A minibinder against a class II aldolase/adducin family protein

The target is a class II aldolase/adducin family protein from Bacillota, possibly a single domain of it. Its site is a helical surface bordered by loops.

Target sequence: MKDLQTLKEAYEGLEKEGYVIGELGAVTICTDGEVVGYPQAVGGCVSGEVMINMHSPYVLALSCLGEDLPCITNQMLSVIGGKVSYSKESGVNAMLVSNDGAVCYGKSIEEAVLCCKVLERAAMVYLTLAPFGDAKEVK

Starting binder, 71 residues in three helices: MSKKEAKKILVEAMKEALRKNGVKNIPENVDVDDDDDEDNDDIQELAILFVEHATLDEIVTFFRLAALALQ

This is the structural model for those sequences.
């Protein structure tokens, strides 16, 4: 379990890269009934996970459409684990939040941050493909 | 404008952005004349490259073109 300074540094890195906005996001760690977060802890954190609430531009835009994000890139398959929906799916390290971006998960801050990066890129690809028809899932 | 014409304009906008930004190995033979979905792999590869290499202005221009094409 990292101290609060470690959470603050992670959050500031995410903000610098545009994954969180001001104090509207969060990095939350839940360990054995204790919840720690920066700027504040957010509910729904499962013990043993790091959770990041993110509002990057394309993930936020996607969250307003009510559509699942199919698993359309190899990075998404390997890092996130599959299709991202509005429910937490078994084995999938991200979940869309209606009209409010997404939540990304990892066993460490580094894993959860990587999920944020992969998710935003996949959302950008998805939205870029919209005029052409349905995006194809990876095999 | 037809959907086929709109798709051609958007494909060319993506290719032009990639050329301007010095990207090599651009899928130049992307064909949107076919009504089948067989070209989606090539378009998807192009979109992945576009997202990775385009500037913000080029991405905004792409979506403005897409919005106009849907009117």
């Amino acid at each position: 379990m990292k101290d609060l300074q470690t959470l603050k540094e992670a959050y500031e890195g995410l903000e610098k890269e545009g994954y969180v906005i001001g104090e509207l996001g969060a990095v939350t760690i839940c360990t054995d009934g204790e919840v720690v977060g920066y700027p504040q802890a957010v509910g729904g954190c499962v013990s043993g996970e790091v959770m990041i609430n993110m509002h990057s531009p394309y993930v936020l835009a996607l969250s307003c459409l009510g559509e699942d994000l199919p698993c359309i890139t190899n990075q998404m398959l390997s890092v996130i684990g599959g299709k991202v929906s509005y429910s937490k799916e078994s084995g999938v390290n991200a979940m869309l939040v209606s009209n409010d971006g997404a939540v990304c998960y990892g066993k460490s801050i580094e894993e959860a941050v990587l999920c944020c990066k992969v998710l935003e890129r996949a959302a950008m690809v998805y939205l870029t493909l919209a005029p052409f028809g349905d995006a194809k899932e990876v095999k | 404008m037809s959907k086929k014409e709109a798709k051609k304009i958007l494909v060319e906008a993506m290719k032009e952005a990639l050329r301007k930004n010095g990207v090599k190995n651009i899928p130049e033979n992307v064909d949107v004349d076919d009504d089948d979905d067989e070209d989606n792999d090539d378009i998807q590869e192009l979109a992945i490259l576009f997202v990775e290499h385009a500037t913000l202005d080029e991405i905004v221009t792409f979506f403005r073109l897409a919005a106009l094409a849907l009117q």

The site runs from target R121 through M124, V125, L127, T128 and L129 to P131 and F132, with Y58, I72, T73 and K136 nearby. All structures and outcomes here are computed, and none has been measured. Each step mutates the template, the best binder so far, and is compared with it.

The first step, F62Y in helix 3, gives a predicted gain. Both rings lie against target T128, but tyrosine adds a hydrogen bond to that residue's backbone. This probably accounts for the improvement, which comes even though binder D37 loses its backbone hydrogen bond to target K136. Y62 enters the template.

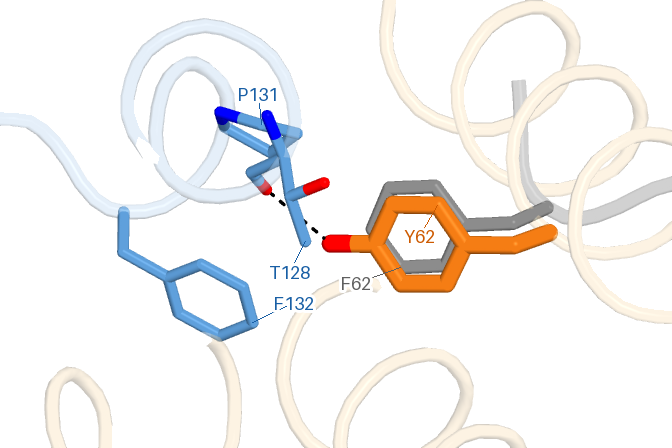
F62Y beside target T128, P131 and F132, with the old side chain gray, the new one orange and target residues blue. Only one of the repeated predictions is pictured each time, with dashes for its possible hydrogen bonds; the text counts only contacts that most of the models share.

N40I, in helix 2, leaves predicted affinity about the same. The asparagine only grazes target K136, whereas isoleucine rests against both K136 and F132, and binder Q44 reaches target A135. The extra contact brings no clear benefit, and the template stands.

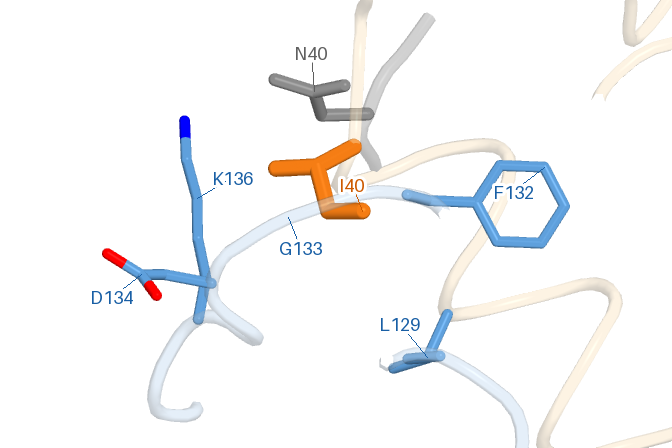
N40I near target L129, F132 and K136.

D37E/Q44N/F50L/V51I, all in helix 2, causes a large predicted loss, with no reliable placement of the binder. In the template, D37 and F50 make only marginal contact, but Q44 hydrogen-bonds to the backbone of target I72 and K136, and V51 sits on target R121, M124 and V125. Shortening Q44 or enlarging V51 could spoil the fit, though neither is tested alone.

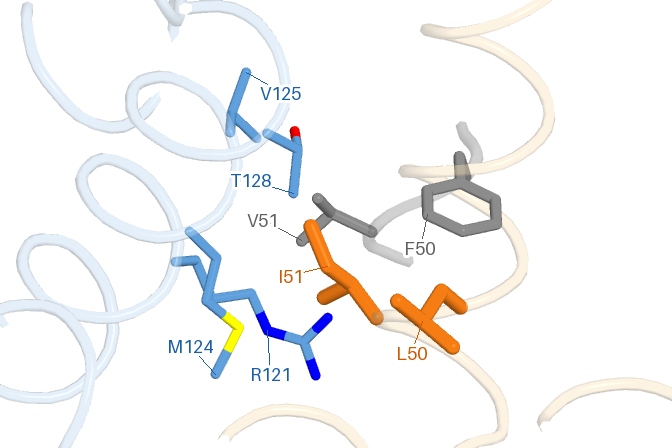
V51I and F50L facing target R121, M124, V125 and T128.

With A69L in helix 3, predicted affinity is essentially unchanged. Neither side chain keeps contact with the target. Binder F50 and L70 settle against target T128 and P131, respectively, while binder L10 leaves target F132, to no net effect.

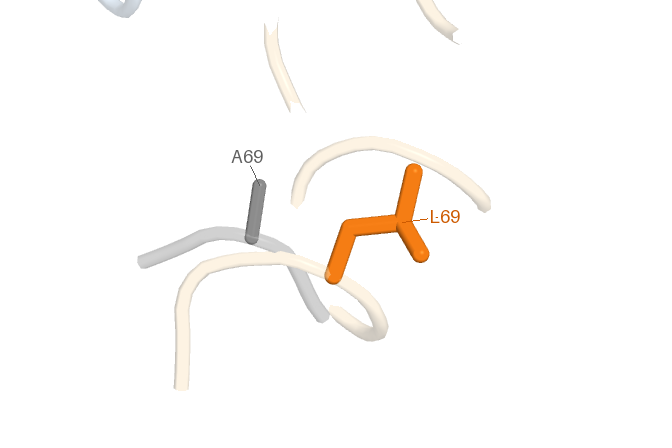
A69L, with no target residue close enough to be drawn.

D41N also makes little predicted difference. The aspartate in helix 2 forms a salt bridge with target K136, while the neutral asparagine hardly reaches it. The ion pair seems to be worth little, as is common where water competes for the charges.

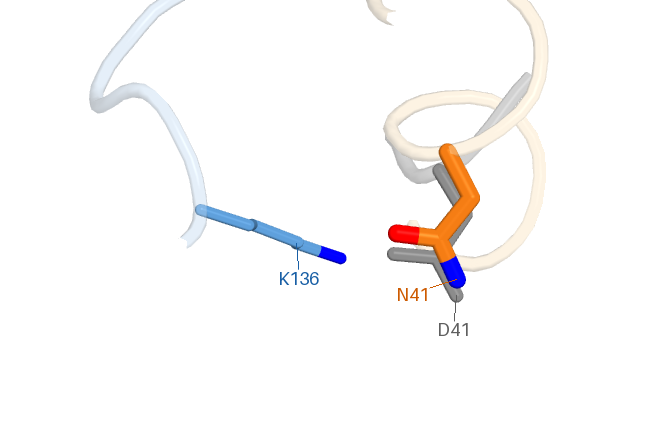
D41N beside target K136.

For F63S, the prediction again stays level. The helix 3 phenylalanine covers target L127 and T128, serine merely brushes target Y58, and the salt bridge from binder E52 to target R121 disappears. The contacts do not explain why these losses are tolerated. The template still carries F62Y alone.

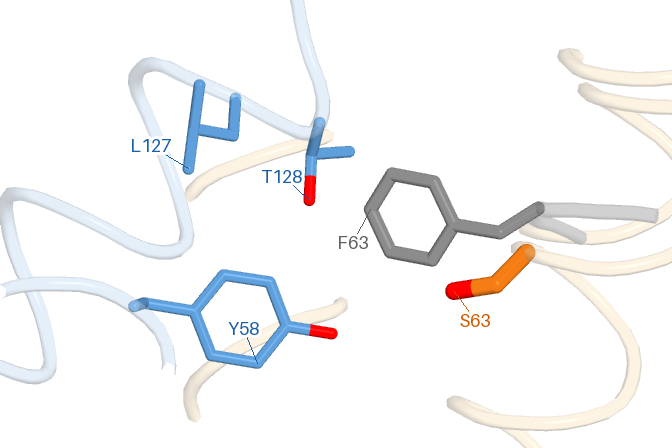
F63S near target Y58, L127 and T128.

Predicted affinity is far lower with K7M/V11Y/V51M, and no dependable model of the complex emerges. K7 and V11 in helix 1 had rested on target F132, and V51 on target R121, M124 and V125. Larger side chains at 11 or 51 may crowd these surfaces, but the three effects cannot be separated.

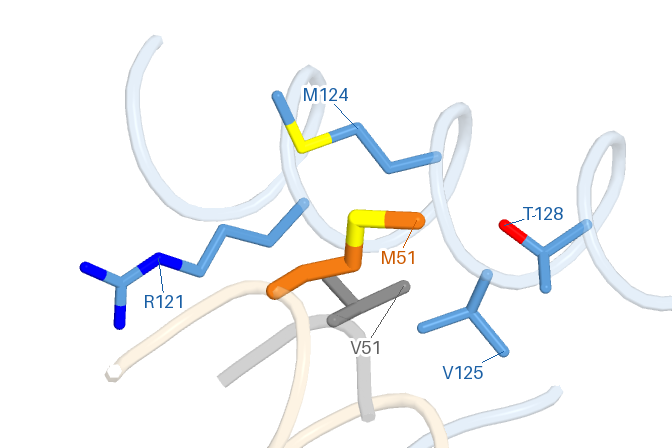
V51M facing target R121, M124, V125 and T128.

Y62Q brings a predicted loss. Glutamine keeps neither the packing on target T128 nor the hydrogen bond to its backbone, and binder A47 also loses contact with T128. A flexible polar chain apparently cannot replace a ring that both covers the surface and positions a hydroxyl.

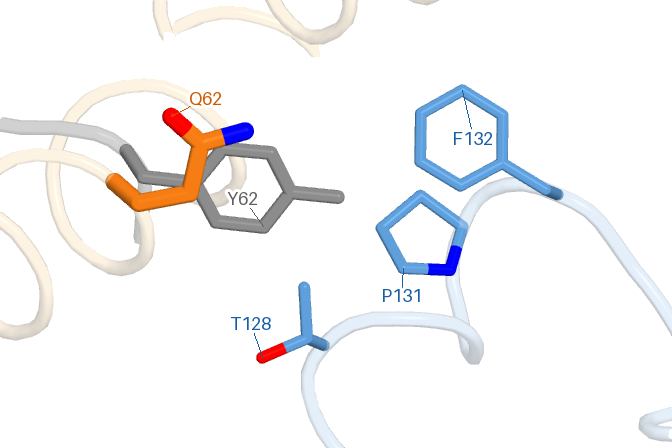
Y62Q beside target T128, P131 and F132.

I43P lowers predicted affinity. Proline still touches target F132, as isoleucine does, and binder V32 joins it there, but the salt bridge from binder D41 to target K136 breaks. Since D41N gives up that bridge without penalty, a likelier cause is distortion of helix 2 by proline, which lacks a backbone NH.

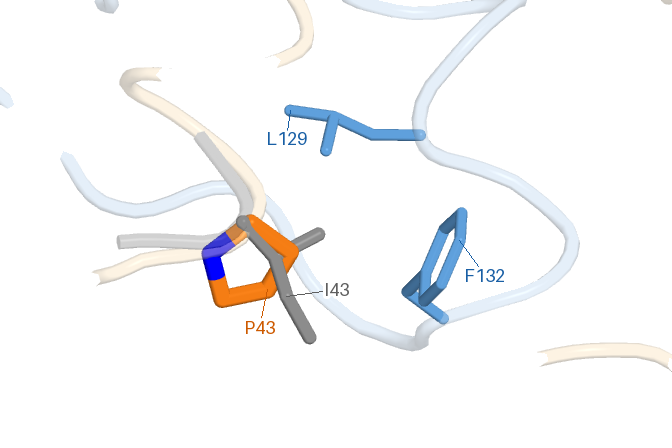
I43P near target L129 and F132.

The next step, N40I/T61S/F63H/L70F, produces a large predicted gain. I40 now lies among target L129, F132, G133 and K136. H63 keeps the phenylalanine's contacts with target L127 and T128, reaches Y58 and adds a hydrogen bond to T128. F70 meets target P131, where leucine had no steady contact, and position 61 stays off the interface.

Binder I43, Q44 and F50 also pick up target L129, A135 and T128, respectively, while the salt bridge from binder E52 to target R121 is lost. Broader nonpolar packing and a ring able to hydrogen-bond plausibly help, but no single mutation can be credited, and N40I alone was neutral. All four enter the template.

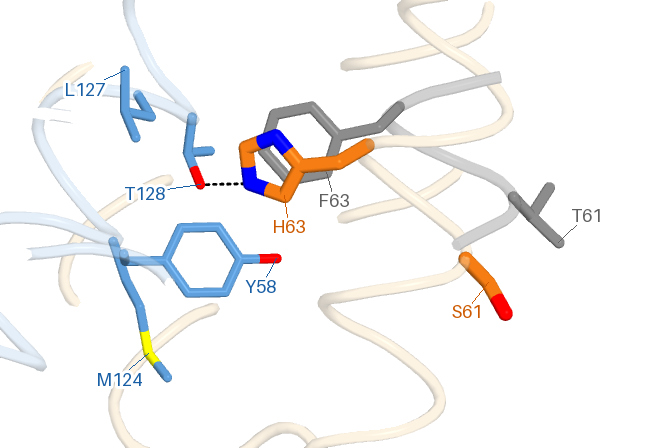
F63H and T61S, with target Y58, M124, L127 and T128.

K7S/D41L/Q44E results in a large predicted loss. S7 still touches target F132, but L41 leaves target K136. E44 keeps the hydrogen bond to the K136 backbone and loses the one to target I72, possibly because a carboxylate cannot donate to a carbonyl as glutamine's amide can. Binder I40 also withdraws from target F132 and G133, and I43 from L129, so the damage may be shared.

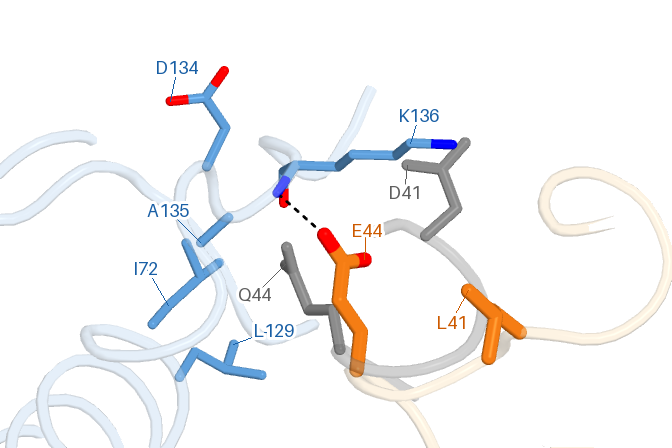
Q44E and D41L near target I72, L129, A135 and K136.

Under V32L/I43L/I48V, predicted affinity falls steeply. L32, in a binder loop, makes fuller contact with target F132, and L43 keeps the isoleucine's partners. The shorter V48 holds target V125 but no longer reaches T73. Binder I40 loses target F132 and G133, and A47 loses T128, although H63 gains a hydrogen bond to target Y58. Even conservative swaps seem able, together, to unsettle helix 2.

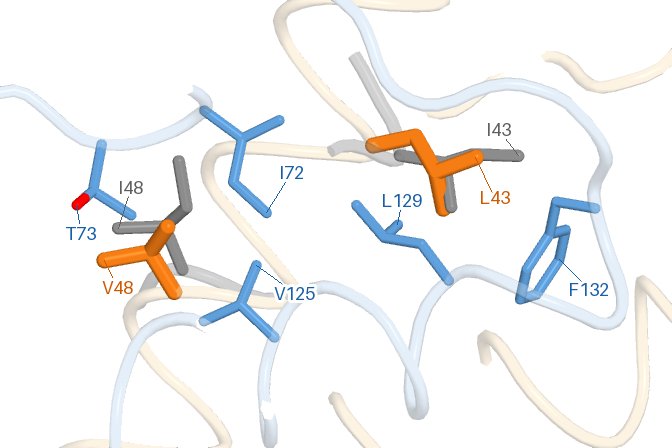
I43L and I48V facing target T73, V125, L129 and F132.

Predicted affinity is higher with K7Y/D36P/D41E. Y7 replaces lysine against target F132, and P36 meets the same ring, where aspartate had no lasting contact. Binder V32 closes in too, while E41 touches target K136 without the former salt bridge. A fuller nonpolar enclosure of F132 is a reasonable explanation, and proline is usually easier to accommodate near the start of a helix, as here, than farther in. The three mutations are carried forward together.

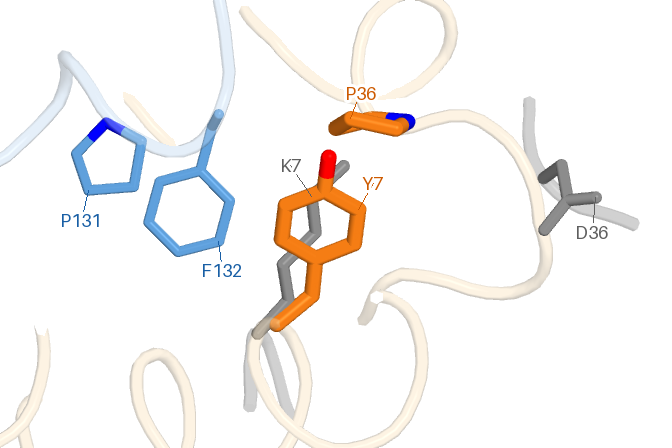
K7Y and D36P around target P131 and F132.

Y7K/P36D/I48R/H63V leads to a large predicted loss. K7 still touches target F132, but D36 and binder V32 do not. R48 keeps the contacts with target T73 and V125 and adds a hydrogen bond to the I72 backbone, yet brings a charge onto a largely nonpolar patch. V63 gives up the histidine's hydrogen bonds to target Y58 and T128. Any of these changes may contribute.

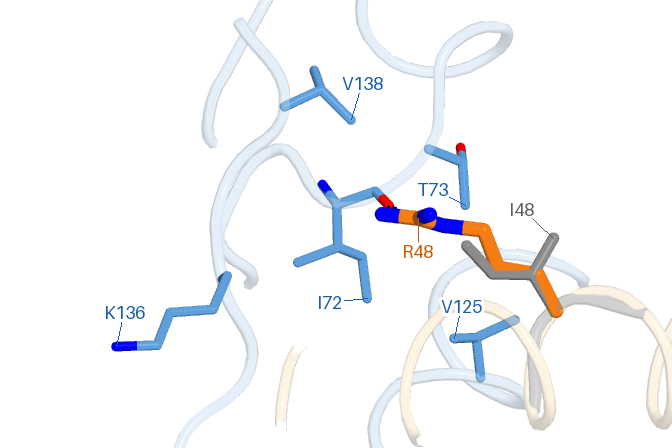
I48R near target I72, T73, V125 and K136.

P36W gives a predicted loss. Tryptophan also lies on target F132, and binder Y7 gains packing and a hydrogen bond to the backbone of target P131. However, binder V32 loses target F132, I40 loses K136, and F70 loses P131. The bulky indole appears to displace neighbors that proline accommodates.

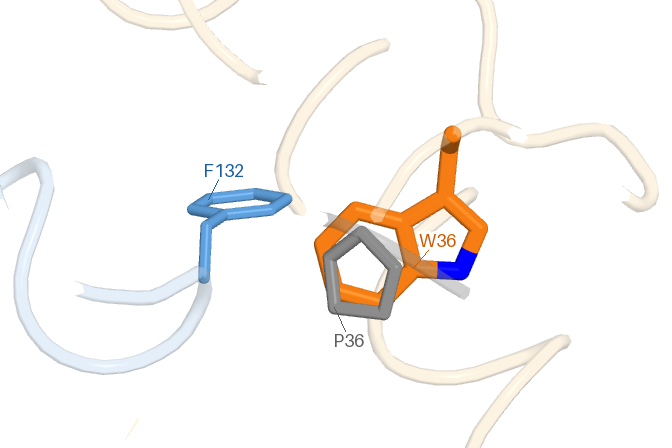
P36W beside target F132.

E52W has no clear effect on predicted affinity. The helix 2 glutamate is scarcely in contact with target R121, and tryptophan rests on target Q75 instead. This contact at the rim seems to add little, and the template is kept.

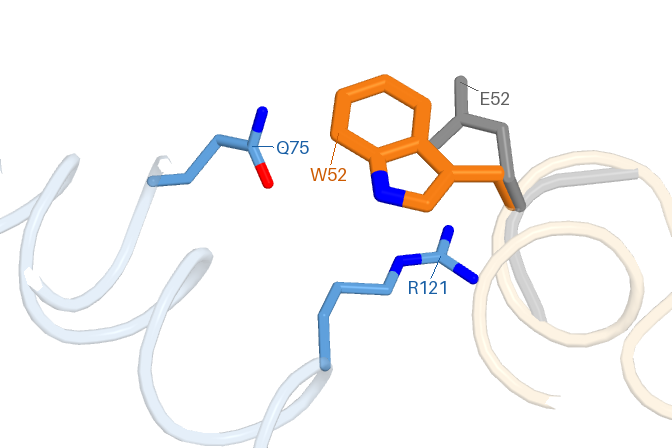
E52W near target Q75 and R121.

The best design is the template carrying K7Y/D36P/N40I/D41E/T61S/F62Y/F63H/L70F. Its interface is modelled with confidence, and its predicted affinity is far higher than that of the starting binder.

Final sequence: MSKKEAYKILVEAMKEALRKNGVKNIPENVDVDDDPDEDIEDIQELAILFVEHATLDEIVSYHRLAALAFQ

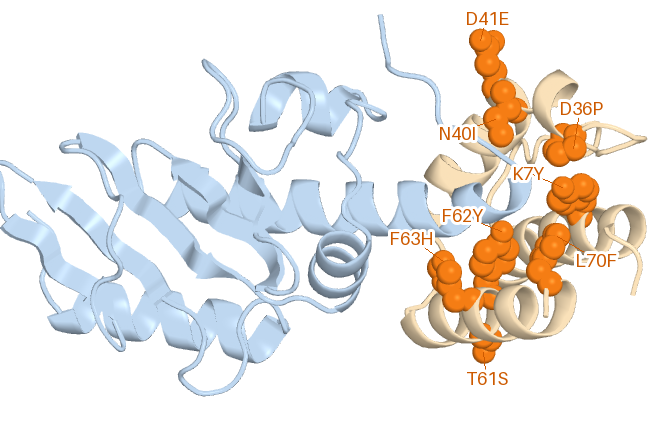
The whole final complex, with the target pale blue, the binder pale orange and side chains that differ from the start as orange spheres.

The predictions favor a binder that surrounds target F132 with fitted nonpolar side chains, here Y7, L10, V11, M14, V32, P36, I40 and I43, with F70 on the neighboring target P131. At target T128 they favor rings that also form hydrogen bonds. The evidence is direct for binder Y62 and less certain for H63, which arrives with other mutations. Along helix 2 they favor keeping the amide of Q44, which bridges the backbone of target I72 and K136, and the aliphatic I48 and V51 over target V125, although these positions are only ever changed in groups.

Salt bridges from binder positions 41 and 52 appear dispensable, and added bulk at 52 or 69 brings no predicted benefit. The changes to avoid are proline at 43, tryptophan at 36 and glutamine in place of the ring at 62, and any substitution at 44, 48 or 51 calls for caution.